# Designing a minibinder for NusB

The target is the transcription antitermination protein NusB from Robiginitomaculum sp.

Target sequence: MNSAAQNHAKQHAIERRTARLRAVQALFQMDIGGMGARRVIEEFKENRLEGVDDTGAEGVADIALFEKLVRGVVEHQTAIDKAISAHLAKNWRLDRLDATVRGILRAASFEILQAPGTPTKVILDEYTDITGDFFSGPERGFVNAALDALARDERKDVLNA

Starting binder sequence: MSIDVDELLFLIISKDPEKSNAAIEQIRESLKSGEIDPAEVASEVEKFIKKLDSGNEKFSRRKRKKLKTLLYYLEYIAKKQQ

In silico complex, binder last:
């Protein structure tokens, strides 16, 4: 009987996806508000503790992953932004992207650069799906193309060396 | 002159990232200067979301998620002022 193991795997996937979504939202809030990672993380943890946990899987974030993503983007922001900018389509600049798209790219790029244990396909699939949660236009393709190019450069050197 | 929050919210959910970013910056600057009250802006965002919810469901959901992300920020700022 693998039903309990399957349910735990599904729950973990939901928690990780939710953590990634919350990280994108936190990065948006930091970007527009100029707030530090500590304050934003504390604010998001208060909202999570205020009662999402008792109702089931959806909306429950893997808190450790959430914190890792937000802190990691801040800690490595110069390198992350440089890597994104090098892989945007011509004439696009990171500071001119929609603020939500910028947050998605920063969180995803942190994982590509600093989380080699997470498969590239998982990162691209998760953040492309999150992009679809916010946008119905070409943004999914744009994000996927930028992240794929970044991963081919950065992980090719690590994974294929 | 008072800021037209509804116009800024339309720009935030628009497909033009430059207009969206400029509208977000305008809200941020107005909050920083004290020209607008974050609790009042949050109330306007909630009203705007309700107007969107009366329309096409899929279209409204994506725009709602974008505005709810902004709403998290506004609610935090409003709480901090109390």
């Amino acid at each position: 009987m693998n039903s309990a193991a399957q349910n735990h795997a599904k729950q973990h996937a939901i928690e990780r996806r939710t953590a990634r979504l919350r990280a994108v939202q936190a990065l948006f809030q930091m970007d527009i508000g100029g707030m530090g990672a500590r304050r934003v993380i504390e604010e998001f943890k208060e909202n999570r503790l205020e009662g999402v946990d008792d109702t089931g899987a959806e909306g429950v974030a893997d808190i450790a992953l959430f914190e890792k993503l937000v802190r990691g983007v801040v800690e490595h922001q110069t390198a992350i932004d440089k890597a994104i900018s090098a892989h945007l389509a011509k004439n696009w600049r990171l500071d001119r992207l929609d603020a939500t798209v910028r947050g998605i790219l920063r969180a995803a790029s942190f994982e590509i650069l600093q989380a080699p244990g997470t498969p590239t396909k998982v990162i691209l699939d998760e953040y492309t799906d999150i992009t679809g949660d916010f946008f119905s236009g070409p943004e999914r393709g744009f994000v996927n193309a930028a992240l794929d190019a970044l991963a081919r450069d950065e992980r090719k050197d690590v994974l294929n060396a | 002159m008072s800021i037209d929050v509804d116009e800024l919210l339309f720009l935030i959910i628009s497909k033009d990232p430059e207009k969206s970013n400029a509208a977000i910056e305008q809200i941020r600057e107005s909050l920083k200067s004290g020209e607008i009250d974050p609790a009042e802006v949050a109330s306007e965002v909630e009203k705007f979301i309700k107007k969107l919810d009366s329309g096409n469901e899929k279209f409204s959901r994506r725009k709602r998620k974008k505005l709810k992300t902004l709403l998290y920020y506004l609610e935090y700022i409003a709480k901090k002022q109390q």

Every structure and binding outcome described here comes from computational prediction, not measurement.

## The binder's fourth helix and its surroundings

The starting design has no reliable placement on NusB, so its residues have no known partners. What follows from I24T/R62S/L70D, in binder helices two and four?

The variant is predicted to bind more weakly, and the start remains the working design. It too lacks a dependable pose, so no contacts explain the decline.

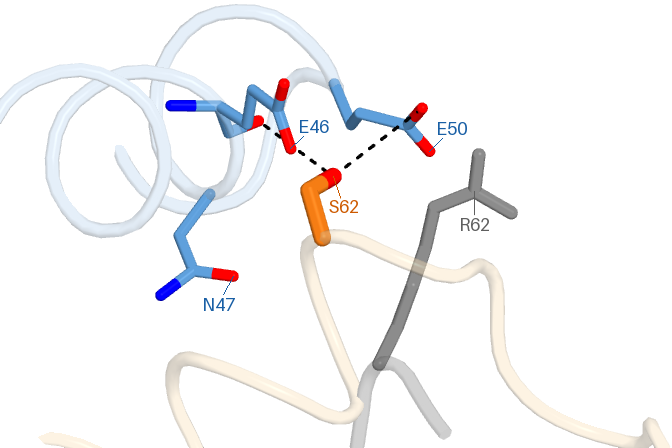
R62S near target Glu46, Asn47 and Glu50, with the old binder laid onto the new pose; close-ups show old side chains in gray, new ones in orange and target residues in blue. These views use one predicted model apiece and draw its polar contacts as dashes; the text counts only contacts that most of the models share.

How does the start respond to K65L/K68R/Y72W, all in helix four?

Computed binding goes up, and this becomes the working design. A credible pose appears: Leu65 rests against target Asp133 and Phe134, Arg68 forms a salt bridge with target Asp54, and Trp72 lies against target Arg22, Phe44 and Arg48. Nonpolar burial and charge pairing probably help, though no substitution can be credited alone.

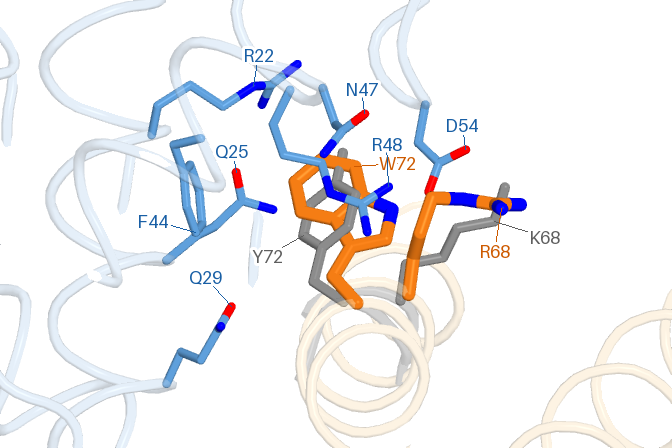
Y72W and K68R with target Arg22, Phe44, Arg48 and Asp54.

Binder Lys15, in a loop, grazes target Ser136. Leu70 brushes target Phe28 and Ile32, while Tyr76 leans on target Met35 and Glu43. What does K15H/L70P/Y76E do?

It is computed to be unfavorable and is dropped. The pose becomes uncertain. Proline may disrupt helix four, and Glu76 may repel target Glu43.

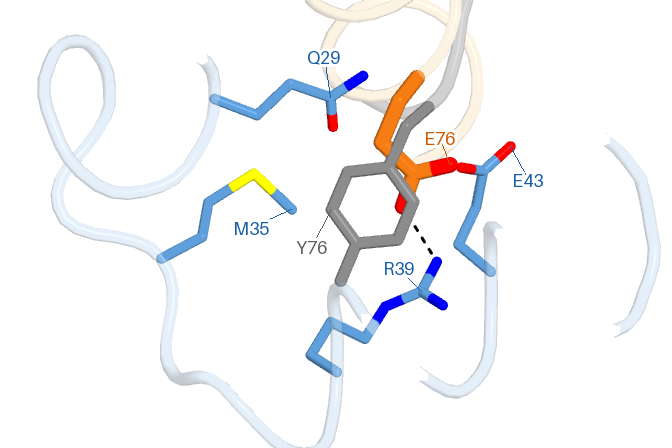
Y76E with target Gln29, Met35, Arg39 and Glu43.

Binder Leu65 and Tyr76 keep the partners described, and Lys80 sits near the like-charged target Arg39. How does L65V/Y76F/K80A compare?

Computed binding barely moves, so the working design stays. Phe76 adds target Gln29 and Arg39 to its contacts, and Ala80 removes the repulsion. However, Val65 keeps only target Phe134, and binder Pro17 and Ile24 lose target Asp98 and Ile32, respectively. Gains and losses may cancel.

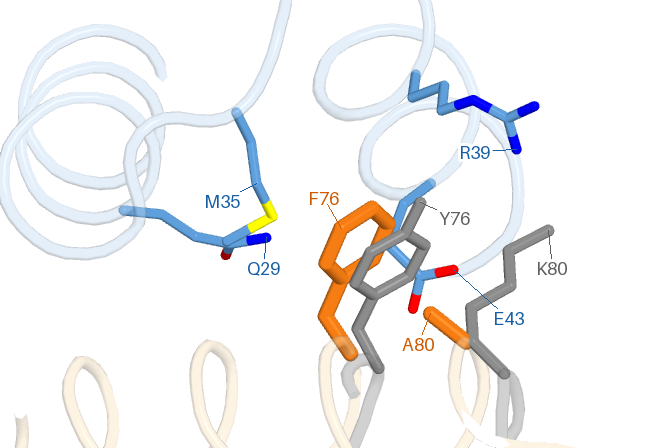
Y76F and K80A with target Gln29, Met35, Arg39 and Glu43.

Also in helix four, Phe59 has no lasting partner, Arg64 lies against target Asp54, and Lys80 still faces target Arg39. What about F59Q/R64K/K80L?

This variant is predicted to bind better and is carried forward. Gln59 stays unengaged, Lys64 and Leu80 only skim their partners, and binder Tyr73 loses target Met35. The contacts explain little. Relief of repulsion at position 80 may contribute, but the variant with Ala80 showed no net gain.

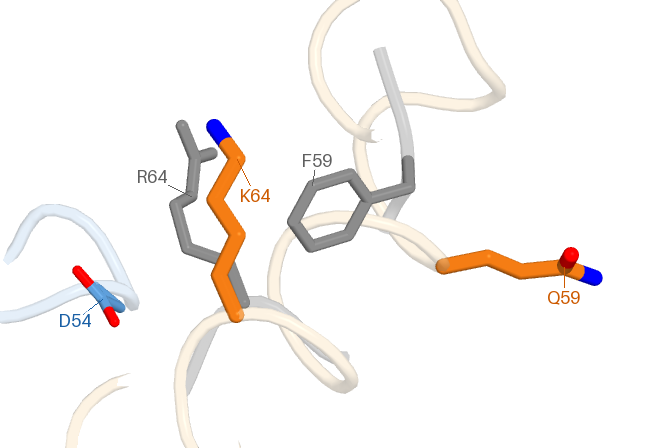
R64K and F59Q, with target Asp54.

With binder Leu65 against target Asp133 and Phe134, and Leu80 just reaching target Arg39, what is the effect of L65M/L80E?

Predicted binding is about the same, and neither substitution is kept. Met65 meets target Leu21, Thr55 and Phe134, Glu80 forms a salt bridge with target Arg39, and binder Tyr73 regains target Met35. An exposed salt bridge may barely repay the cost of displacing water.

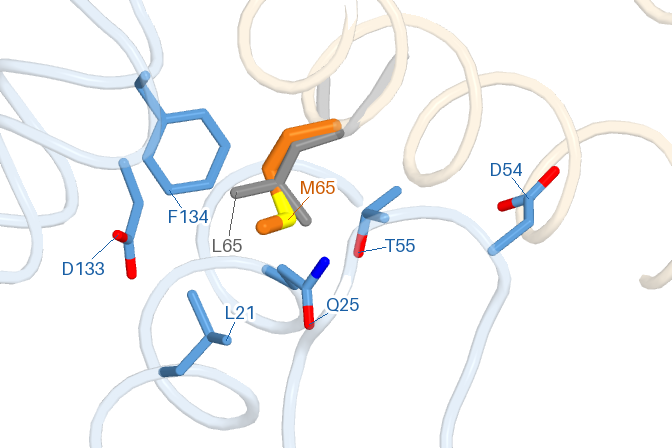
L65M with target Leu21, Thr55, Asp133 and Phe134.

## The second helix and the area around target Phe134

Binder Glu18, in helix two, pairs with target Arg96. What happens when E18R reverses its charge?

The substitution is computed to be roughly neutral and is left behind. Arg18 finds no stable partner, while binder Lys79 gains a salt bridge with target Glu43. The original pair seems dispensable, or the new one compensates.

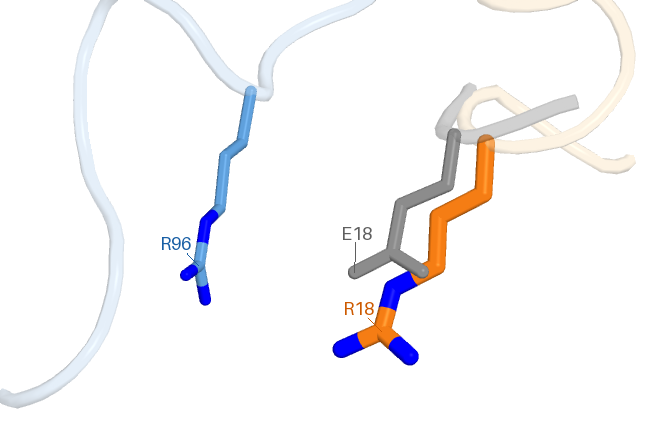
E18R with target Arg96.

Binder Leu65 contacts target Asp133 and Phe134, and Arg68 pairs with target Asp54. How does L65F/R68G fare?

Computed binding holds level, leaving the working design unchanged. Gly68 gives up the salt bridge, but Phe65 reaches target Leu21, Val24, Gln25, Thr100 and Phe134. Binder Lys58 replaces Arg62 in bonding to the backbone of target Gly132, and Trp72 loses target Arg22. The ring's wider nonpolar contact may offset the losses.

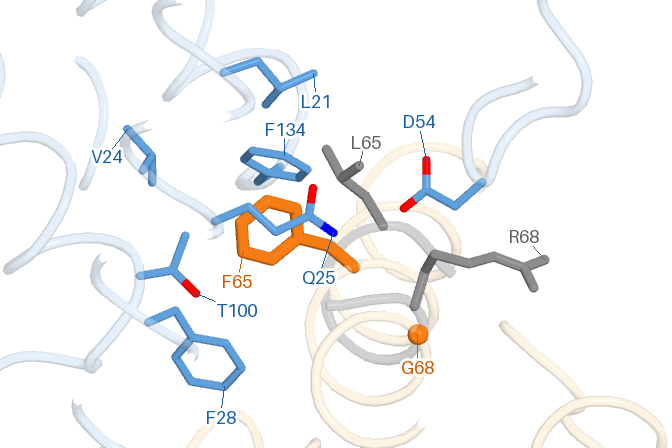
L65F and R68G with target Leu21, Val24, Gln25, Asp54, Thr100 and Phe134.

Ser20, in helix two, lightly contacts target Asp98. Leu65 sits as before, and Tyr73, in helix four, covers target Gln29, Ile32 and Gly33. What comes of S20V/L65Y/Y73D?

The variant is a far poorer predicted binder and is discarded. It has no trustworthy pose. Aspartate would put a charge against target Ile32, and Tyr65 might bury a hydroxyl that phenylalanine lacks. Either could be responsible, and Val20 cannot be excluded.

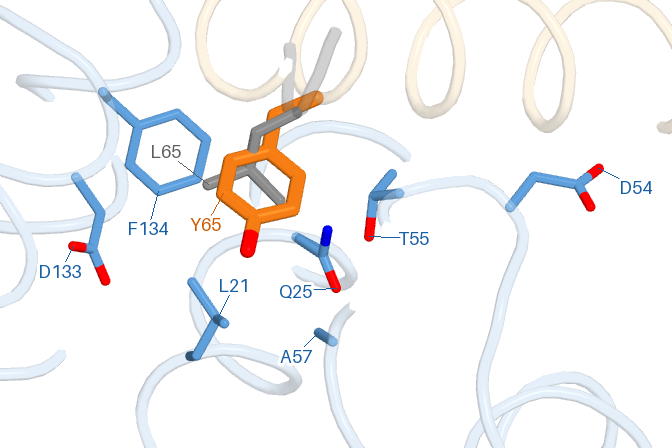
L65Y with target Leu21, Gln25, Thr55, Asp133 and Phe134.

Binder Asn21, in helix two, hydrogen-bonds to the backbone of target Leu97 and Ala99. What does N21I change?

It is predicted to bind much more tightly and becomes the working design. Ile21 nestles against target Asp98. Meanwhile, binder Lys66 gains target Phe135, Tyr73 regains target Met35, and Lys79 pairs with target Glu43. This lone substitution earns the credit, perhaps because isoleucine suits a helix better, is cheaper to bury and lets the binder settle differently.

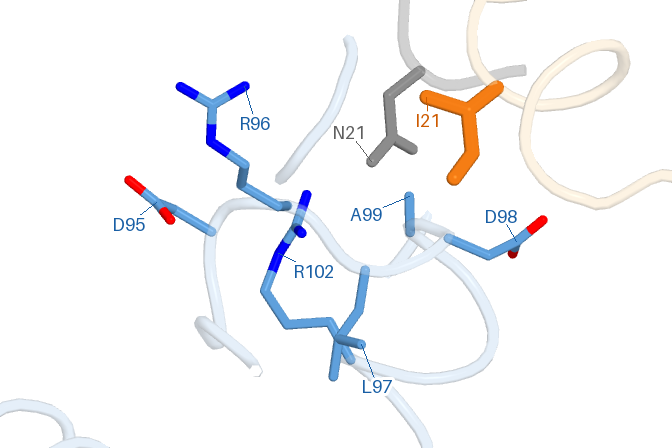
N21I beside target Leu97, Asp98 and Ala99.

## The first helix and the contacts along the fourth

Binder Ile12, in helix one, makes no persistent contact, while Tyr76 rests on target Met35 and Glu43. How does I12F/Y76S perform?

The pair is computed to be favorable and is adopted. Phe12 reaches target Phe28, and Ser76 hydrogen-bonds to target Gln29 and Glu43 while still touching Met35. Binder Arg68, Trp72 and Leu80 gain contacts, although Lys66 and Lys79 lose some. Aromatic packing and a compact hydrogen-bonding group may both help, but their shares cannot be separated.

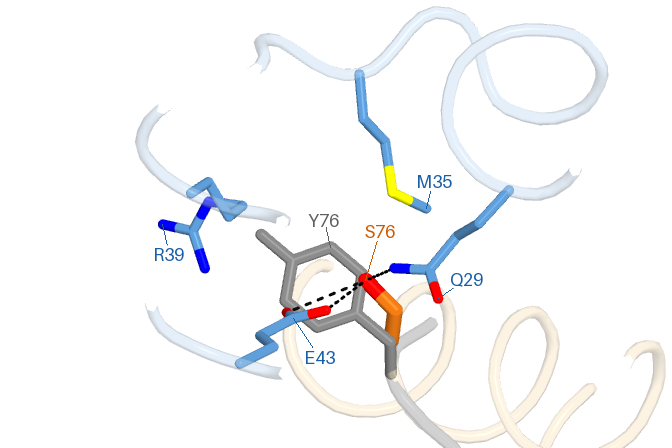
Y76S with target Gln29, Met35, Arg39 and Glu43.

Binder Arg62 lies along target Asp133 through Ser136 and hydrogen-bonds to the backbone of target Gly132 and Phe135. What is the result of R62F?

Computed binding goes down sharply, so arginine stays. Phe62 covers much the same surface but makes neither hydrogen bond. Backbone carbonyls at the end of this target helix probably need a donor, which a phenyl ring cannot supply.

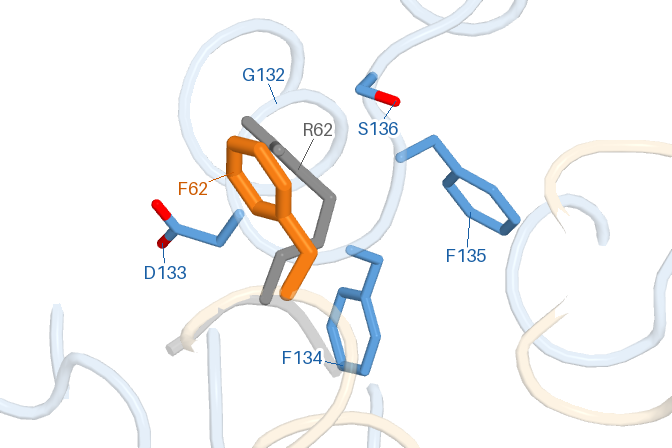
R62F against target Gly132 through Ser136.

Its neighbor Arg61 only grazes target Asp54. Does R61K matter?

Predicted binding is essentially unchanged, and Arg61 is retained. Lysine keeps both the charge and the glancing contact, which suggests that either serves at this edge.

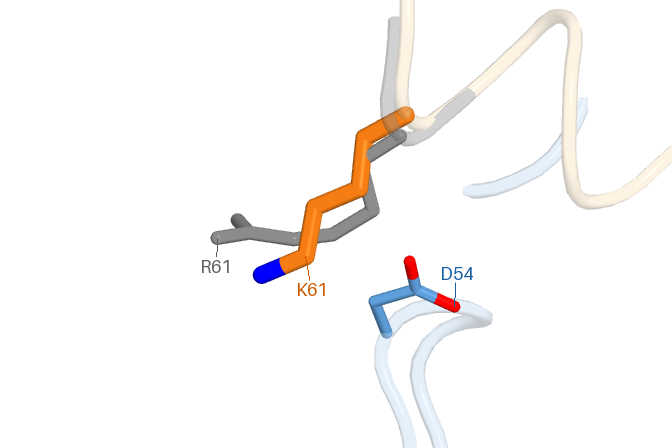
R61K with target Asp54.

Binder Phe12 contacts target Phe28, which Leu70 also brushes. Leu65 now sits among target Leu21, Thr55, Asp133 and Phe134. What does F12I/L65K/L70K bring?

The variant is predicted to bind far worse and is set aside. Its placement is no longer reliable. Earlier working designs held a pose with Ile12, so the lysines are likelier causes, each bringing charge to a largely nonpolar spot.

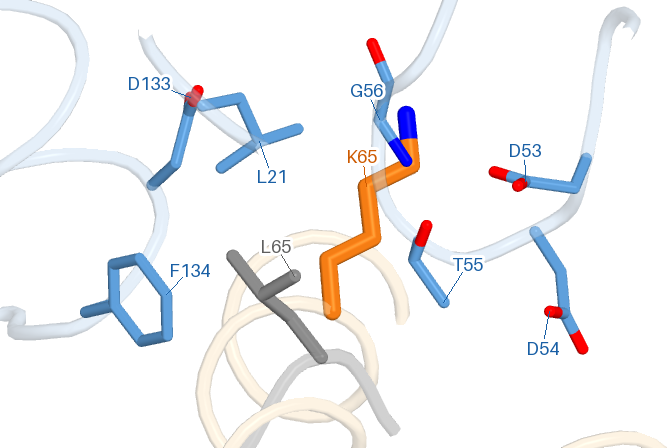
L65K with target Leu21, Thr55, Asp133 and Phe134, the variant laid onto the earlier design's pose.

Binder Ile21 touches target Asp98. Trp72 lies against target Arg22, Gln25, Phe44 and Arg48, with a backbone hydrogen bond to Arg48. How does I21P/W72D turn out?

Computed binding falls steeply, and the working design stands. Asp72 keeps that hydrogen bond and adds a salt bridge with target Arg48, but loses the other partners. Pro21 touches target Leu97 and Asp98, yet may distort helix two. A charge pair probably cannot replace the broad indole surface, though proline may share the blame.

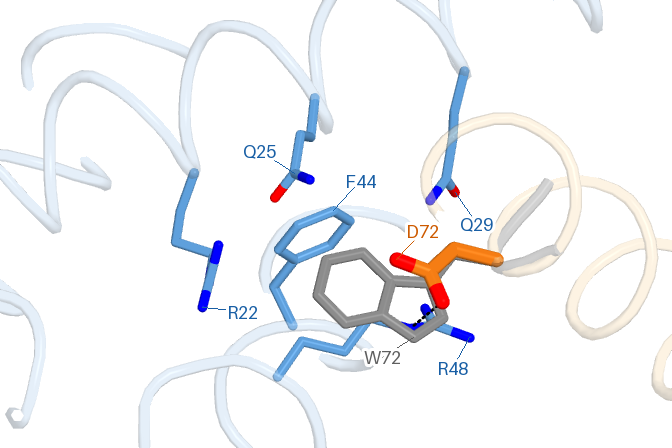
W72D with target Arg22, Gln25, Phe44 and Arg48.

Binder Asp53, in helix three, has no regular partner, while Leu70 and Ile77 skim target Phe28 and Met35, respectively. What follows from D53E/L70Q/I77L?

The combination is computed to be strongly unfavorable and is not kept. Glu53 grazes target Val52, Gln70 meets target Phe28, and Leu77 still skims target Met35. Binder Arg61 and Lys66 gain contacts, but Ile21 loses target Asp98, and Ile24 loses target Phe28 and Ile32. Helix two seems to shift, perhaps because Leu70 supported it. Every variant replacing Leu70 has a poorer prediction, though always alongside other substitutions.

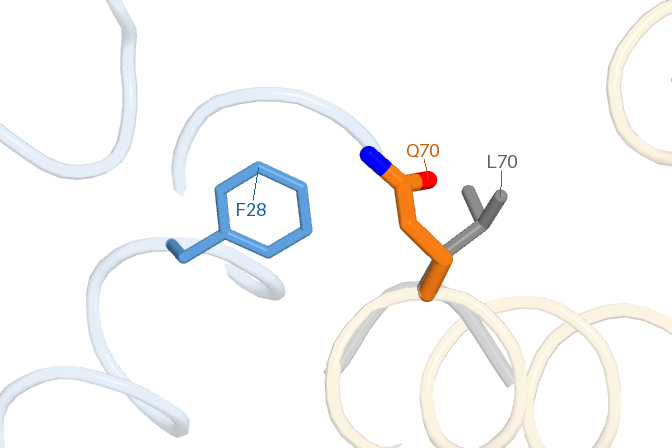
L70Q with target Phe28.

Binder Ser76 hydrogen-bonds to target Gln29 and Glu43 and touches Met35. What does S76H do?

It is predicted to bind more weakly, so serine remains. His76 keeps both hydrogen bonds and adds contact with target Arg39, so the contacts do not explain the drop. The ring may be harder to accommodate in this design, although tyrosine and phenylalanine fitted here earlier.

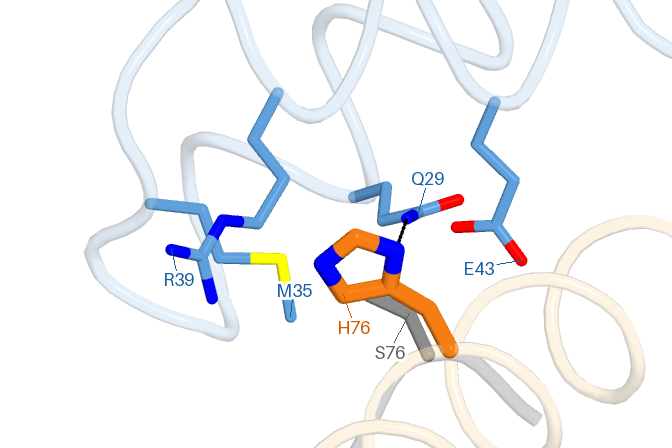
S76H with target Gln29, Met35, Arg39 and Glu43.

## What the predictions favor on NusB

The best design carries I12F/N21I/F59Q/R64K/K65L/K68R/Y72W/Y76S/K80L. It is a far better predicted binder than the start, and its interface is modelled with confidence.

Final binder sequence: MSIDVDELLFLFISKDPEKSIAAIEQIRESLKSGEIDPAEVASEVEKFIKKLDSGNEKQSRRKKLKLRTLLWYLESIAKLQQ

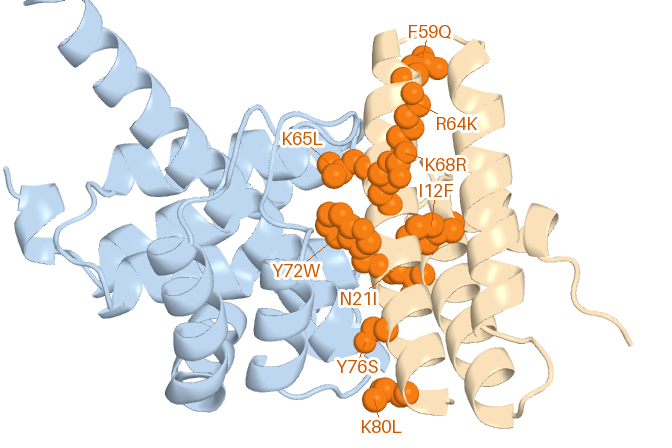
The whole final complex, with the target pale blue, the binder pale orange and side chains that differ from the start as orange spheres.

Helix four carries most of the interface. The predictions favor arginine at binder position 62 to bond with the target backbone, a nonpolar residue at 65 against target Phe134, and tryptophan at 72 against target Phe44 and the neighboring arginines. Tyr73 covers target Ile32 and Met35, while at 76 serine is preferred to histidine beside target Gln29 and Glu43.

From the other helices, binder Phe12 and Ile24 give target Phe28 nonpolar partners, and isoleucine at 21, beside target Asp98, brings the clearest single gain. Binder Lys64 and Arg68 complement target Asp54, Glu75 pairs with target Arg48, and Lys79 with target Glu46, although the salt bridges that were altered appear to matter less.

The predictions argue most directly against removing the hydrogen-bond donor at binder position 62. Combined substitutions also caution against charges at 65, 72 or 73, polar replacements for Leu70, and proline within the contacting helices.